# Designing a minibinder against a peptidase M12A domain-containing protein

The target is a peptidase M12A domain-containing protein from Actinomycetes.

Target sequence: MAAAAGGIAALGSGALTGTAQAAPAAADPPTGTVRVFWLRPSDVANDSRYPNGITTVMQEAQRFYRQELGVTFRLNSPVVEAVQGNHPRSWYENTPNGGDAYWWVVFNMQQELMARFGLGAPDQRWLCVGEAGAEEAGVSGGGGGGGWVLLSGHDADGAAGVNGPMNRWYGGMVHELGHALGLPDSTFTDGTPMSASFYDYPNCHFSQQQKTGMRNGPYGRFLS

Starting binder sequence: MRPRWRPYFRQFAEFYSRFAGGPDAFPFSEEEFDRFERDPEEFFEAFDRAMREFGFYFDPPFR

Folding the sequences together gives this model.
């Protein structure tokens, strides 16, 4: 009672605008959830379309996984942790100055997120999703696996509604989450999200082997 | 030993080691980097194949 009343007693002071700009120290999200990061490069405005759009993509992916498997992953509230990146877009896209390529974004974003939040690859506590963006240099692509999804600014722009239609970005996230949950690529356009058929979202479906592989795989603990 | 591949070698090794359980698992020598020095896309293809053994999959722009 007294601790709760003490917290409420900050009604006039704790809510004042001067301290509202500084985010309170946040506890780690519950173990067993998906942590979703929007890594905002230093030259990108804090545009709410990005965390909102990524939230929409993750919620649609969550719905799809429940539809297909009967179980799904858990999201947090808020779904997306917006993270101020240490570097501009071009740095993530071409460091160490080897030309613009999406694999630099994958490497650089994961390294920064792991260092900042003490994350493992895999992390036993959370499935981790990172999107670094907006896009600058036409760099698109990403990767998934080992409990991680790592996407460039092209996908972040897509999630933000900058580059429609949304089904492309839903299908892409479903595809990468399949990798994070232990699935390999499948071949050609076999009708599953693990092939180029993810571009046909929502008209793609996991095979029984893929569903079983995720539920019984090393990351099945994230599905309930 | 080719200087332009040295920065790339370390970064590829670091990423691989995150998933493969340590730096002594990295399957490429500096000599192998030298063989790919004029074709970075060919090296990346070989690296991508190695990463698949540990369950990480790169998805290029036209996925």
């Amino acid at each position: 009672m007294a601790a709760a009343a003490g917290g409420i007693a900050a009604l006039g002071s704790g809510a004042l605008t001067g301290t509202a700009q500084a985010a309170p120290a946040a506890a780690d999200p519950p173990t067993g959830t998906v942590r979703v990061f929007w890594l905002r490069p230093s030259d990108v405005a804090n545009d709410s379309r990005y965390p909102n759009g990524i939230t929409t993509v993750m919620q649609e992916a969550q719905r799809f996984y429940r539809q297909e498997l009967g179980v799904t992953f858990r999201l947090n509230s808020p779904v997306v942790e917006a993270v101020q990146g240490n570097h501009p877009r071009s740095w993530y896209e071409n460091t160490p100055n080897g030309g613009d390529a999406y694999w630099w974004v994958v490497f650089n974003m994961q390294q920064e997120l792991m260092a900042r939040f003490g994350l493992g690859a895999p992390d036993q506590r959370w499935l981790c999703v990172g999107e670094a963006g907006a896009e600058e240099a036409g760099v698109s692509g990403g990767g998934g696996g080992g409990g991680w999804v790592l996407l460039s600014g092209h996908d972040a722009d897509g999630a933000a509604g900058v580059n429609g239609p949304m089904n492309r970005w839903y299908g892409g996230m479903v595809h990468e989450l399949g990798h994070a949950l232990g699935l390999p690529d499948s071949t050609f356009t076999d009708g599953t999200p693990m092939s180029a058929s993810f571009y046909d979202y929502p008209n793609c479906h996991f095979s029984q082997q893929q569903k079983t592989g995720m539920r019984n795989g090393p990351y099945g603990r994230f599905l309930s | 030993m080719r200087p332009r591949w040295r920065p790339y070698f370390r970064q590829f090794a670091e990423f691989y080691s995150r998933f493969a359980g340590g730096p002594d698992a990295f399957p490429f020598s500096e000599e192998e980097f030298d063989r790919f020095e004029r074709d970075p896309e060919e090296f990346f293809e070989a690296f991508d194949r190695a990463m698949r053994e540990f369950g990480f999959y790169f998805d290029p722009p036209f996925r």

All structures and binding effects described here are computed predictions and should not be taken as experimental results.

## The first helix and the strand region

Step 1 makes two swaps in the starting binder, R18Q and F56T. This form is predicted to grip the target far less tightly. In the starting design, Arg18 of the binder's first helix hydrogen-bonds to the target's Gln110 and Phe107 backbone and rests against Gln111 and Met114. The binder's Phe56, in the loop before its strand, covers target Val106, Leu150 and Gly143 to Gly145.

Glycines leave the backbone exposed, offering a surface that suits a flat ring better than a small, polar threonine. However, the variant cannot be placed reliably on the target, and neither swap can be blamed alone. The starting design remains the baseline, the design on which the next swap is made.

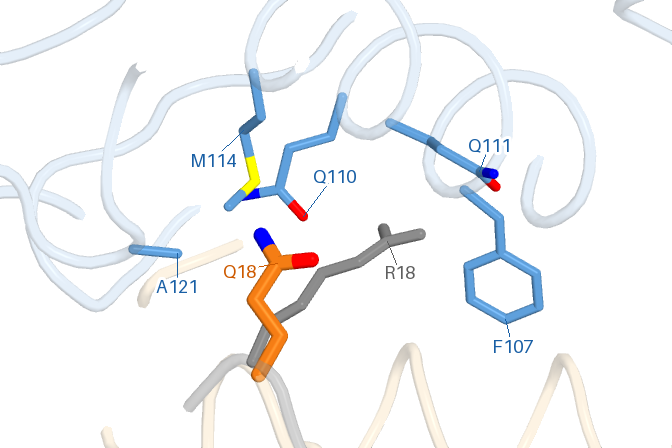
R18Q, laid onto the earlier design's pose, with the old side chain in gray, the new one in orange, and target Phe107, Gln110, Gln111 and Met114 in blue. These views use one predicted model apiece and draw its polar contacts as dashes; the text counts only contacts that most of the models share.

Step 2 introduces Y57K in the binder's strand. Under this swap, the interface is expected to become much weaker. Tyr57 pairs its backbone with that of target Gly144 and leans on target His179 and Pro184. Lysine trades these contacts for a salt bridge to target Asp185. The binder shifts, and its Phe47 and Pro60 lose their hold on target Phe107 and Tyr102, respectively. A new charge pair apparently cannot replace a residue that helps seat the strand, and the baseline keeps tyrosine.

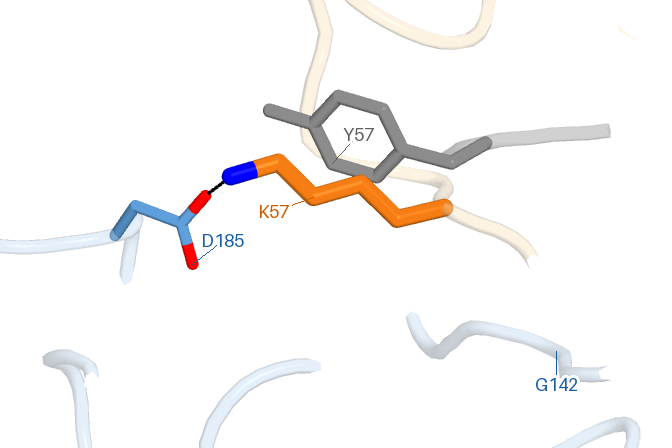
Y57K near target Gly142 and Asp185, with the old binder laid onto the new pose.

Step 3 makes Q11A in the first helix. On this prediction, the swap would make binding stronger. Gln11 lies against target Trp104 and Phe107 and hydrogen-bonds to Asn108, whereas alanine touches target Pro96. The contacts alone do not explain the gain. Alanine favors helices and has no flexible polar group to immobilize or strip of water, which may outweigh the lost hydrogen bond. Q11A becomes part of the baseline.

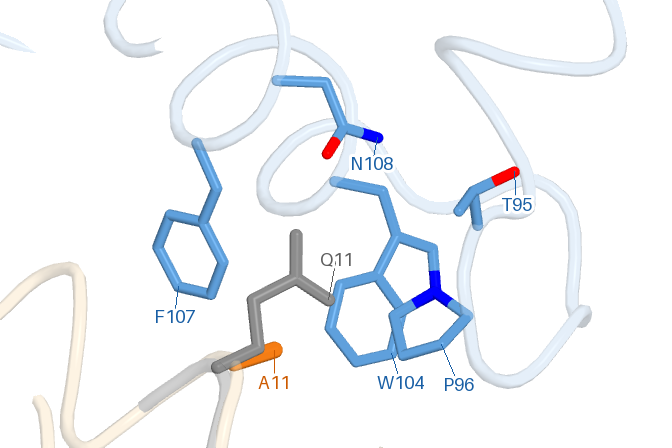
Q11A with target Pro96, Trp104, Phe107 and Asn108.

## The helical face and its edges

Step 4 combines F15V in the first helix with F44Q in the third. The resulting binder is predicted to hold the target far less tightly. In the baseline, Phe15 sits on target Val106 and Phe107, and Phe44 meets target Trp103. Valine shortens one side chain and glutamine makes the other polar, so the pair probably covers this hydrophobic surface poorly. No dependable bound structure emerges to show what happens at either site, and both swaps are dropped.

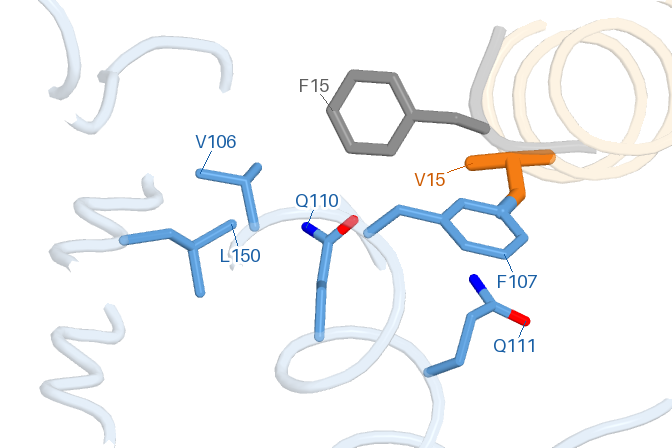
F15V with target Val106, Phe107, Gln110 and Leu150.

Step 5 tests R18Q alone. Under this swap, the modelled interface becomes weaker. Glutamine still touches target Met114 and forms a hydrogen bond to Gln111, but arginine's bonds to target Gln110 and the Phe107 backbone are gone. Arginine's reach and multiple hydrogen-bond donors plausibly suit this stretch of target helix better than the shorter amide does. The baseline retains Arg18.

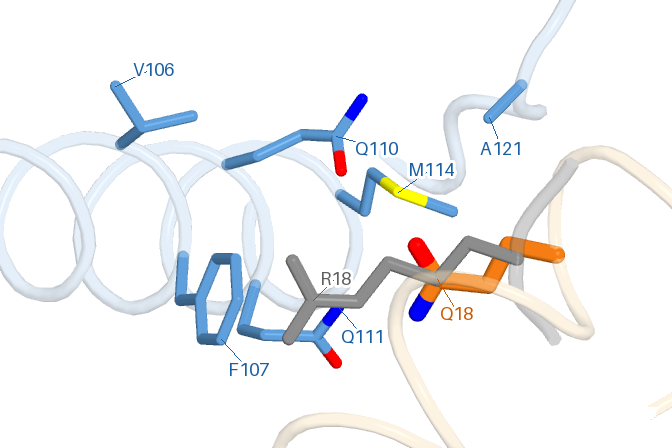
R18Q with target Phe107, Gln110, Gln111 and Met114.

Step 6 places Y8T near the beginning of the first helix. On this prediction, binding would be about the same. Threonine touches target Asn97 and Trp104, just as tyrosine does, which suggests that this position does not need a large ring. The binder's third helix also picks up contacts with target Gly98, Gly99 and Trp103, with no evident net benefit. The baseline is unchanged.

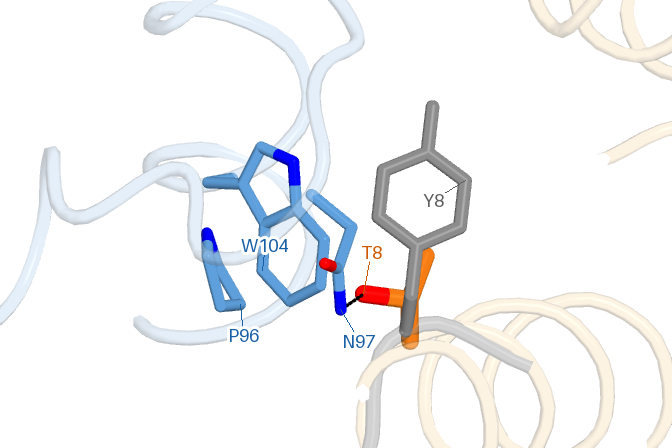
Y8T with target Pro96, Asn97 and Trp104.

Step 7 makes R4A in the binder's opening loop. The R4A form is predicted to grip the target about as tightly as the baseline. Both arginine and alanine only graze target Asn97, so the long, charged side chain seems to contribute little to the interface. The swap is not carried forward.

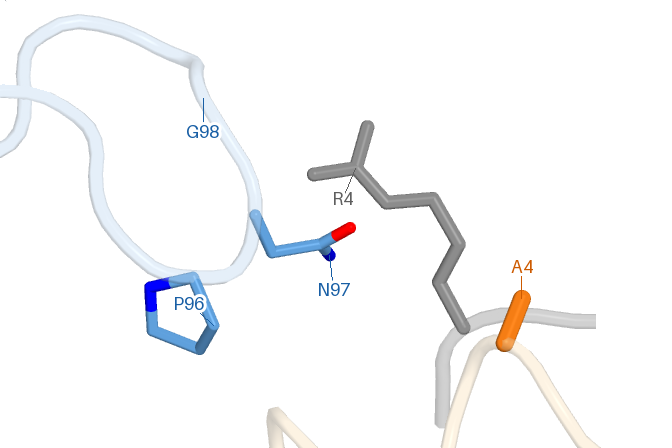
R4A with target Pro96, Asn97 and Gly98.

Step 8 pairs R4M with F19Y in the first helix. Under these swaps, the interface is expected to become neither stronger nor weaker. The binder's Met4 finds no lasting contact. Its Phe19 lies against target Gln110 and Ala121, and tyrosine keeps the Ala121 contact while hydrogen-bonding to Gln110. Such a bond may simply replace one made to water, leaving little gain. Neither swap is kept.

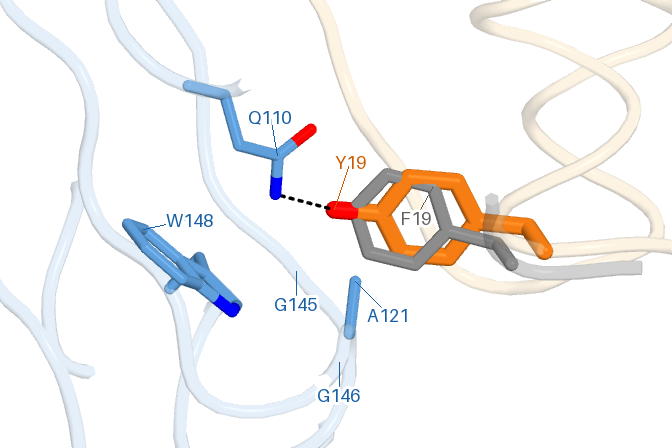
F19Y with target Gln110, Ala121, Gly146 and Trp148.

## The aromatic cluster around target Phe107

Step 9 makes F15L and F44L. On this prediction, the pair would make binding much weaker. The binder's Leu44 still meets target Trp103, but Leu15 only brushes target Phe107 and Gln110, where phenylalanine sits against Val106 and Phe107. The binder's Arg18 also loses its bond to the target backbone. Leucine is hydrophobic too, so ring shape or reach appears to matter. The contacts point toward position 15, although the paired swaps cannot establish that. Both phenylalanines stay.

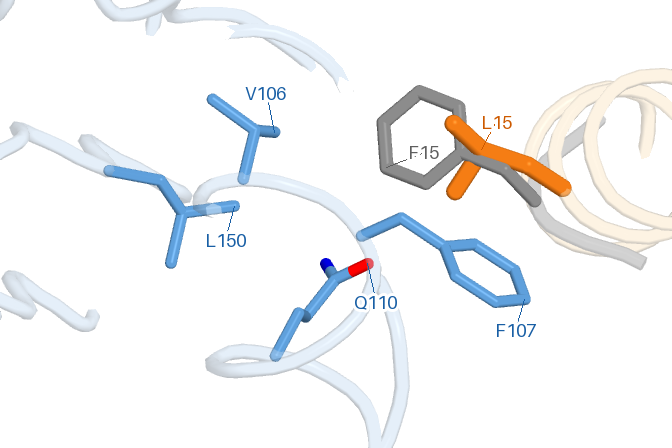
F15L with target Val106, Phe107, Gln110 and Leu150.

Step 10 introduces F47I in the third helix. This form of the binder is predicted to grip far less tightly. Phe47 reaches target Phe107, while the shorter, branched isoleucine makes no persistent contact with the target. The binder moves, its Phe12 leaves target Trp103, and its Trp5 settles against target Pro96, Gly98 and Trp104. Phe47 thus seems to help orient the whole helical face despite its limited direct contact, and it remains in the baseline.

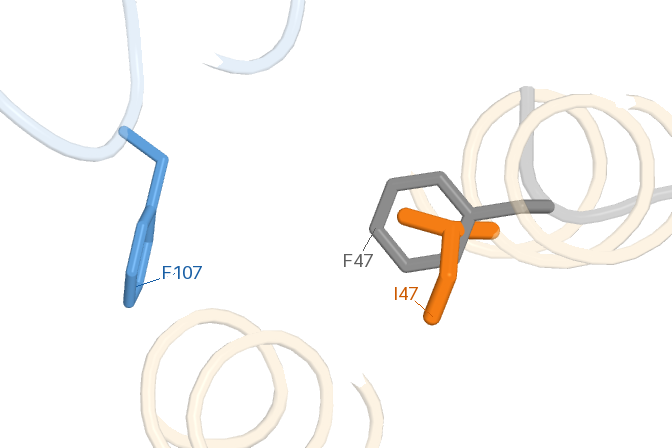
F47I with target Phe107.

## The strand, its flanking loops and the helices

Step 11 combines R4H with D59Y in the strand. Under these swaps, the computed interface keeps roughly the same strength. His4, like arginine, only skims target Asn97. The binder's Asp59 hydrogen-bonds to target His175 but lies close to target Glu176 and Asp185, which share its negative charge.

Tyrosine removes that charge, preserves the backbone bond to target Gly142, and lies against target Phe198 and Tyr199, hydrogen-bonding to the latter. Losses may offset these gains: the His175 bond disappears, the binder's Phe44 leaves target Trp103, and its Pro61 leaves target Tyr102 and Ser140. The baseline stands.

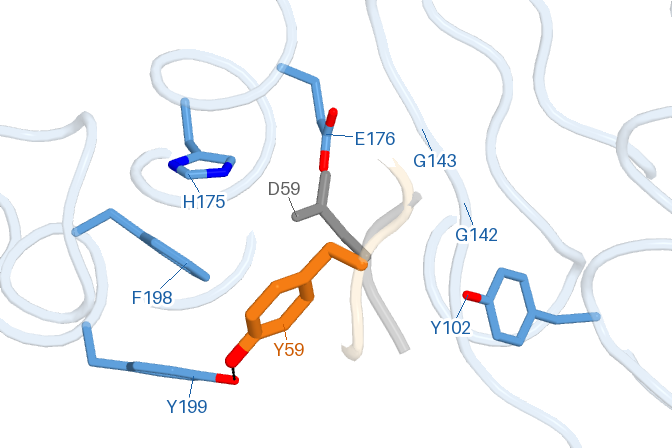
D59Y with target Gly142, His175, Glu176, Phe198 and Tyr199.

Step 12 makes A11L together with P60L, just after the strand. On this prediction, the swaps would weaken binding greatly. Leu11 contacts target Phe107 in place of Pro96, while the binder's Phe12 loses target Trp103 and its Arg18 loses the bond to the target backbone. Pro60 rests on target Tyr102, which leucine scarcely reaches. Extra bulk in the helix, loss of proline's rigidity in the loop, or both could be responsible. Neither swap is retained.

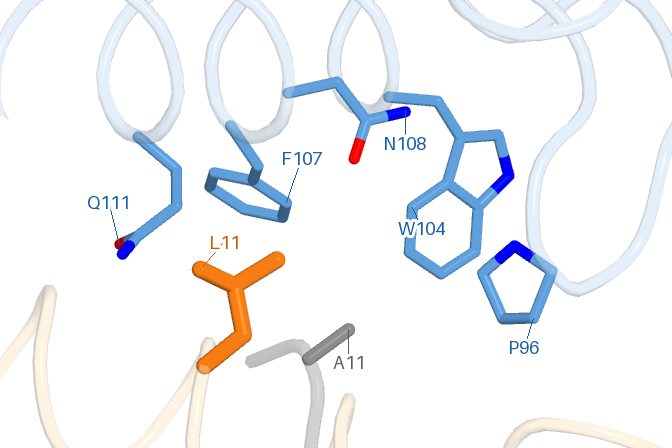
A11L with target Pro96, Trp104, Phe107 and Asn108.

Step 13 changes the first helix with E14N and R18S. This form is predicted to hold the target about as tightly as the baseline. Binder position 14 stays at the fringe of target Gln111. Ser18 touches target Met114 but makes none of arginine's hydrogen bonds, and the binder's Phe15 gains contacts with target Gln110 and Leu150.

Set beside step 5, this suggests that arginine's bonds are dispensable in some settings. The added Phe15 packing or E14N may compensate, but their effects cannot be separated. The baseline does not change.

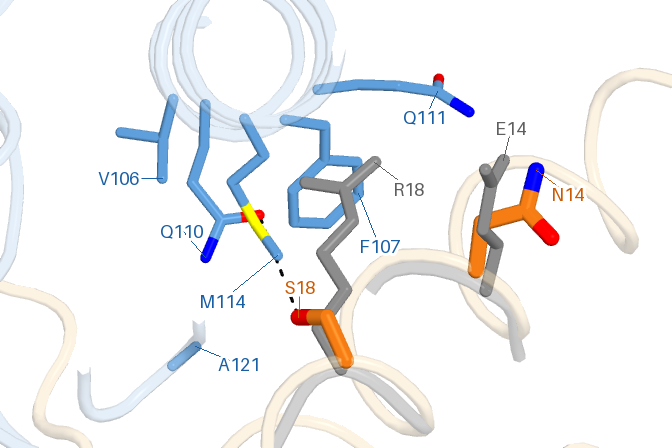
R18S and E14N with target Phe107, Gln110, Gln111 and Met114.

Step 14 combines F47M and F56V. Under these swaps, the interface is expected to become much weaker. They remove the ring that meets target Phe107 and the ring that covers target Gly143 to Gly145 and Leu150. The variant has no reliable placement, so its contacts are unknown. The result agrees with steps 1 and 10 in suggesting that at least one of these sites needs more than a merely hydrophobic side chain. Both swaps are discarded.

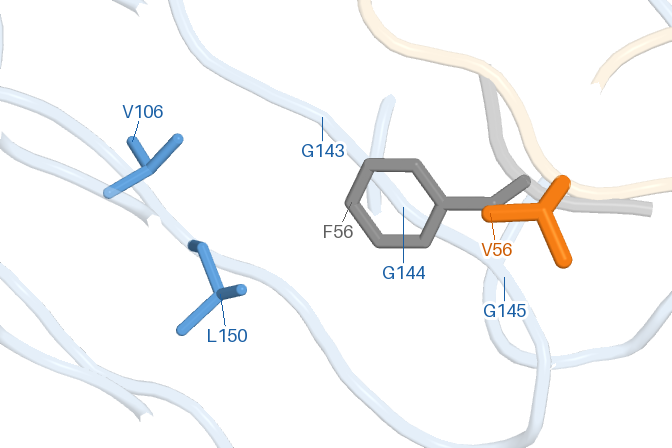
F56V with target Val106, Gly143, Gly144, Gly145 and Leu150.

Step 15 makes F12V and F19Y in the first helix. On this prediction, they would make binding weaker. Phe12 spans target Trp103, Trp104 and Phe107, whereas valine no longer reaches Trp103. Tyr19 again hydrogen-bonds to target Gln110, here without the Ala121 contact. Because F19Y is tolerated alongside R4M in step 8, the smaller side chain at position 12 is the likelier cause, though it is not tested alone. The baseline keeps both phenylalanines.

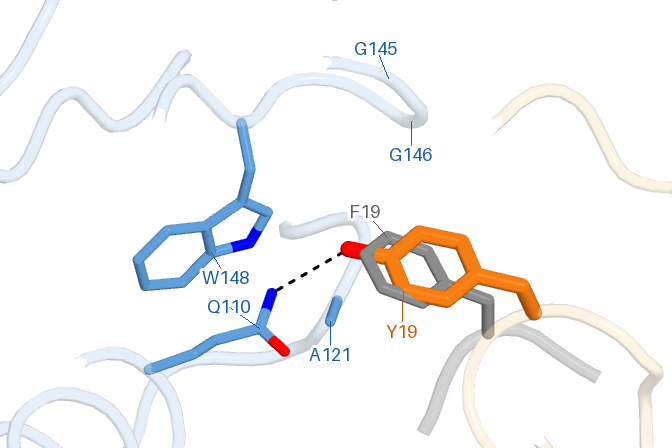
F19Y with target Gln110, Ala121, Gly145 and Gly146.

Step 16 pairs Y8T with D59H. This form of the binder is predicted to grip the target more tightly. Thr8 keeps the contact with target Asn97 but gives up Trp104. His59 preserves the backbone bond to target Gly142, loses the bond to His175, and rests against Phe198.

Y8T alone makes little difference in step 6, so the gain appears to come from D59H, at least when Thr8 is present. Histidine probably relieves repulsion from target Glu176 and Asp185. Tyrosine also removes the charge in step 11 without a net gain, so histidine's smaller ring may matter as well. Both swaps join the baseline.

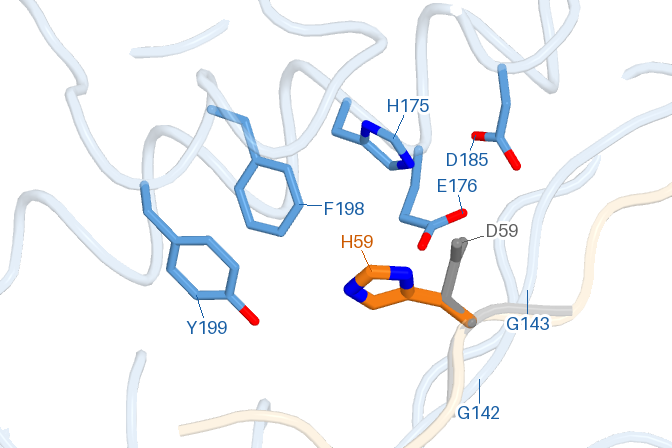
D59H with target Gly142, His175, Glu176, Asp185 and Phe198.

## The whole interface

The best design carries Y8T, Q11A and D59H. It is predicted to bind far more strongly than the starting design, and its interface is modelled with confidence.

Final binder sequence: MRPRWRPTFRAFAEFYSRFAGGPDAFPFSEEEFDRFERDPEEFFEAFDRAMREFGFYFHPPFR

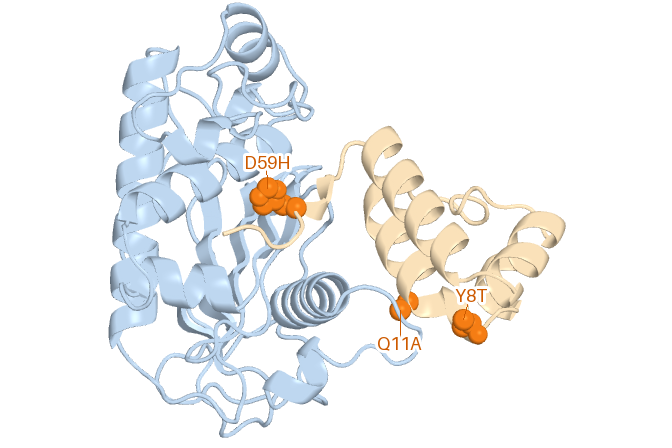
The final complex, with the target in pale blue, the binder in pale orange, and the side chains changed by Y8T, Q11A and D59H as orange spheres.

The predictions favor a binder that surrounds the target's Trp103, Trp104, Val106 and Phe107 with aromatic rings. Binder Phe12, Phe15, Phe44, Phe47 and the untested Phe58 supply them. Every variant that replaces any of these rings fares worse, even with hydrophobic substitutes, although only Phe47 is tested alone.

Along the target's glycine-rich strand, the predictions favor backbone pairing through binder positions 57 and 59, with Phe56 over the glycines, Tyr57 against target His179 and Pro184, and Pro60 against target Tyr102. Position 59 faces acidic target residues and does best with histidine among the side chains tried.

On the binder's first helix, a small alanine is favored at position 11. Arginine is preferred to glutamine at 18, although serine is tolerated there alongside E14N. Position 8 accepts threonine, position 19 can accept tyrosine, and loop position 4 varies freely. The changes to avoid, on these predictions, are trimming the central aromatic rings, exchanging Tyr57's contacts for a salt bridge, and enlarging position 11 while removing Pro60.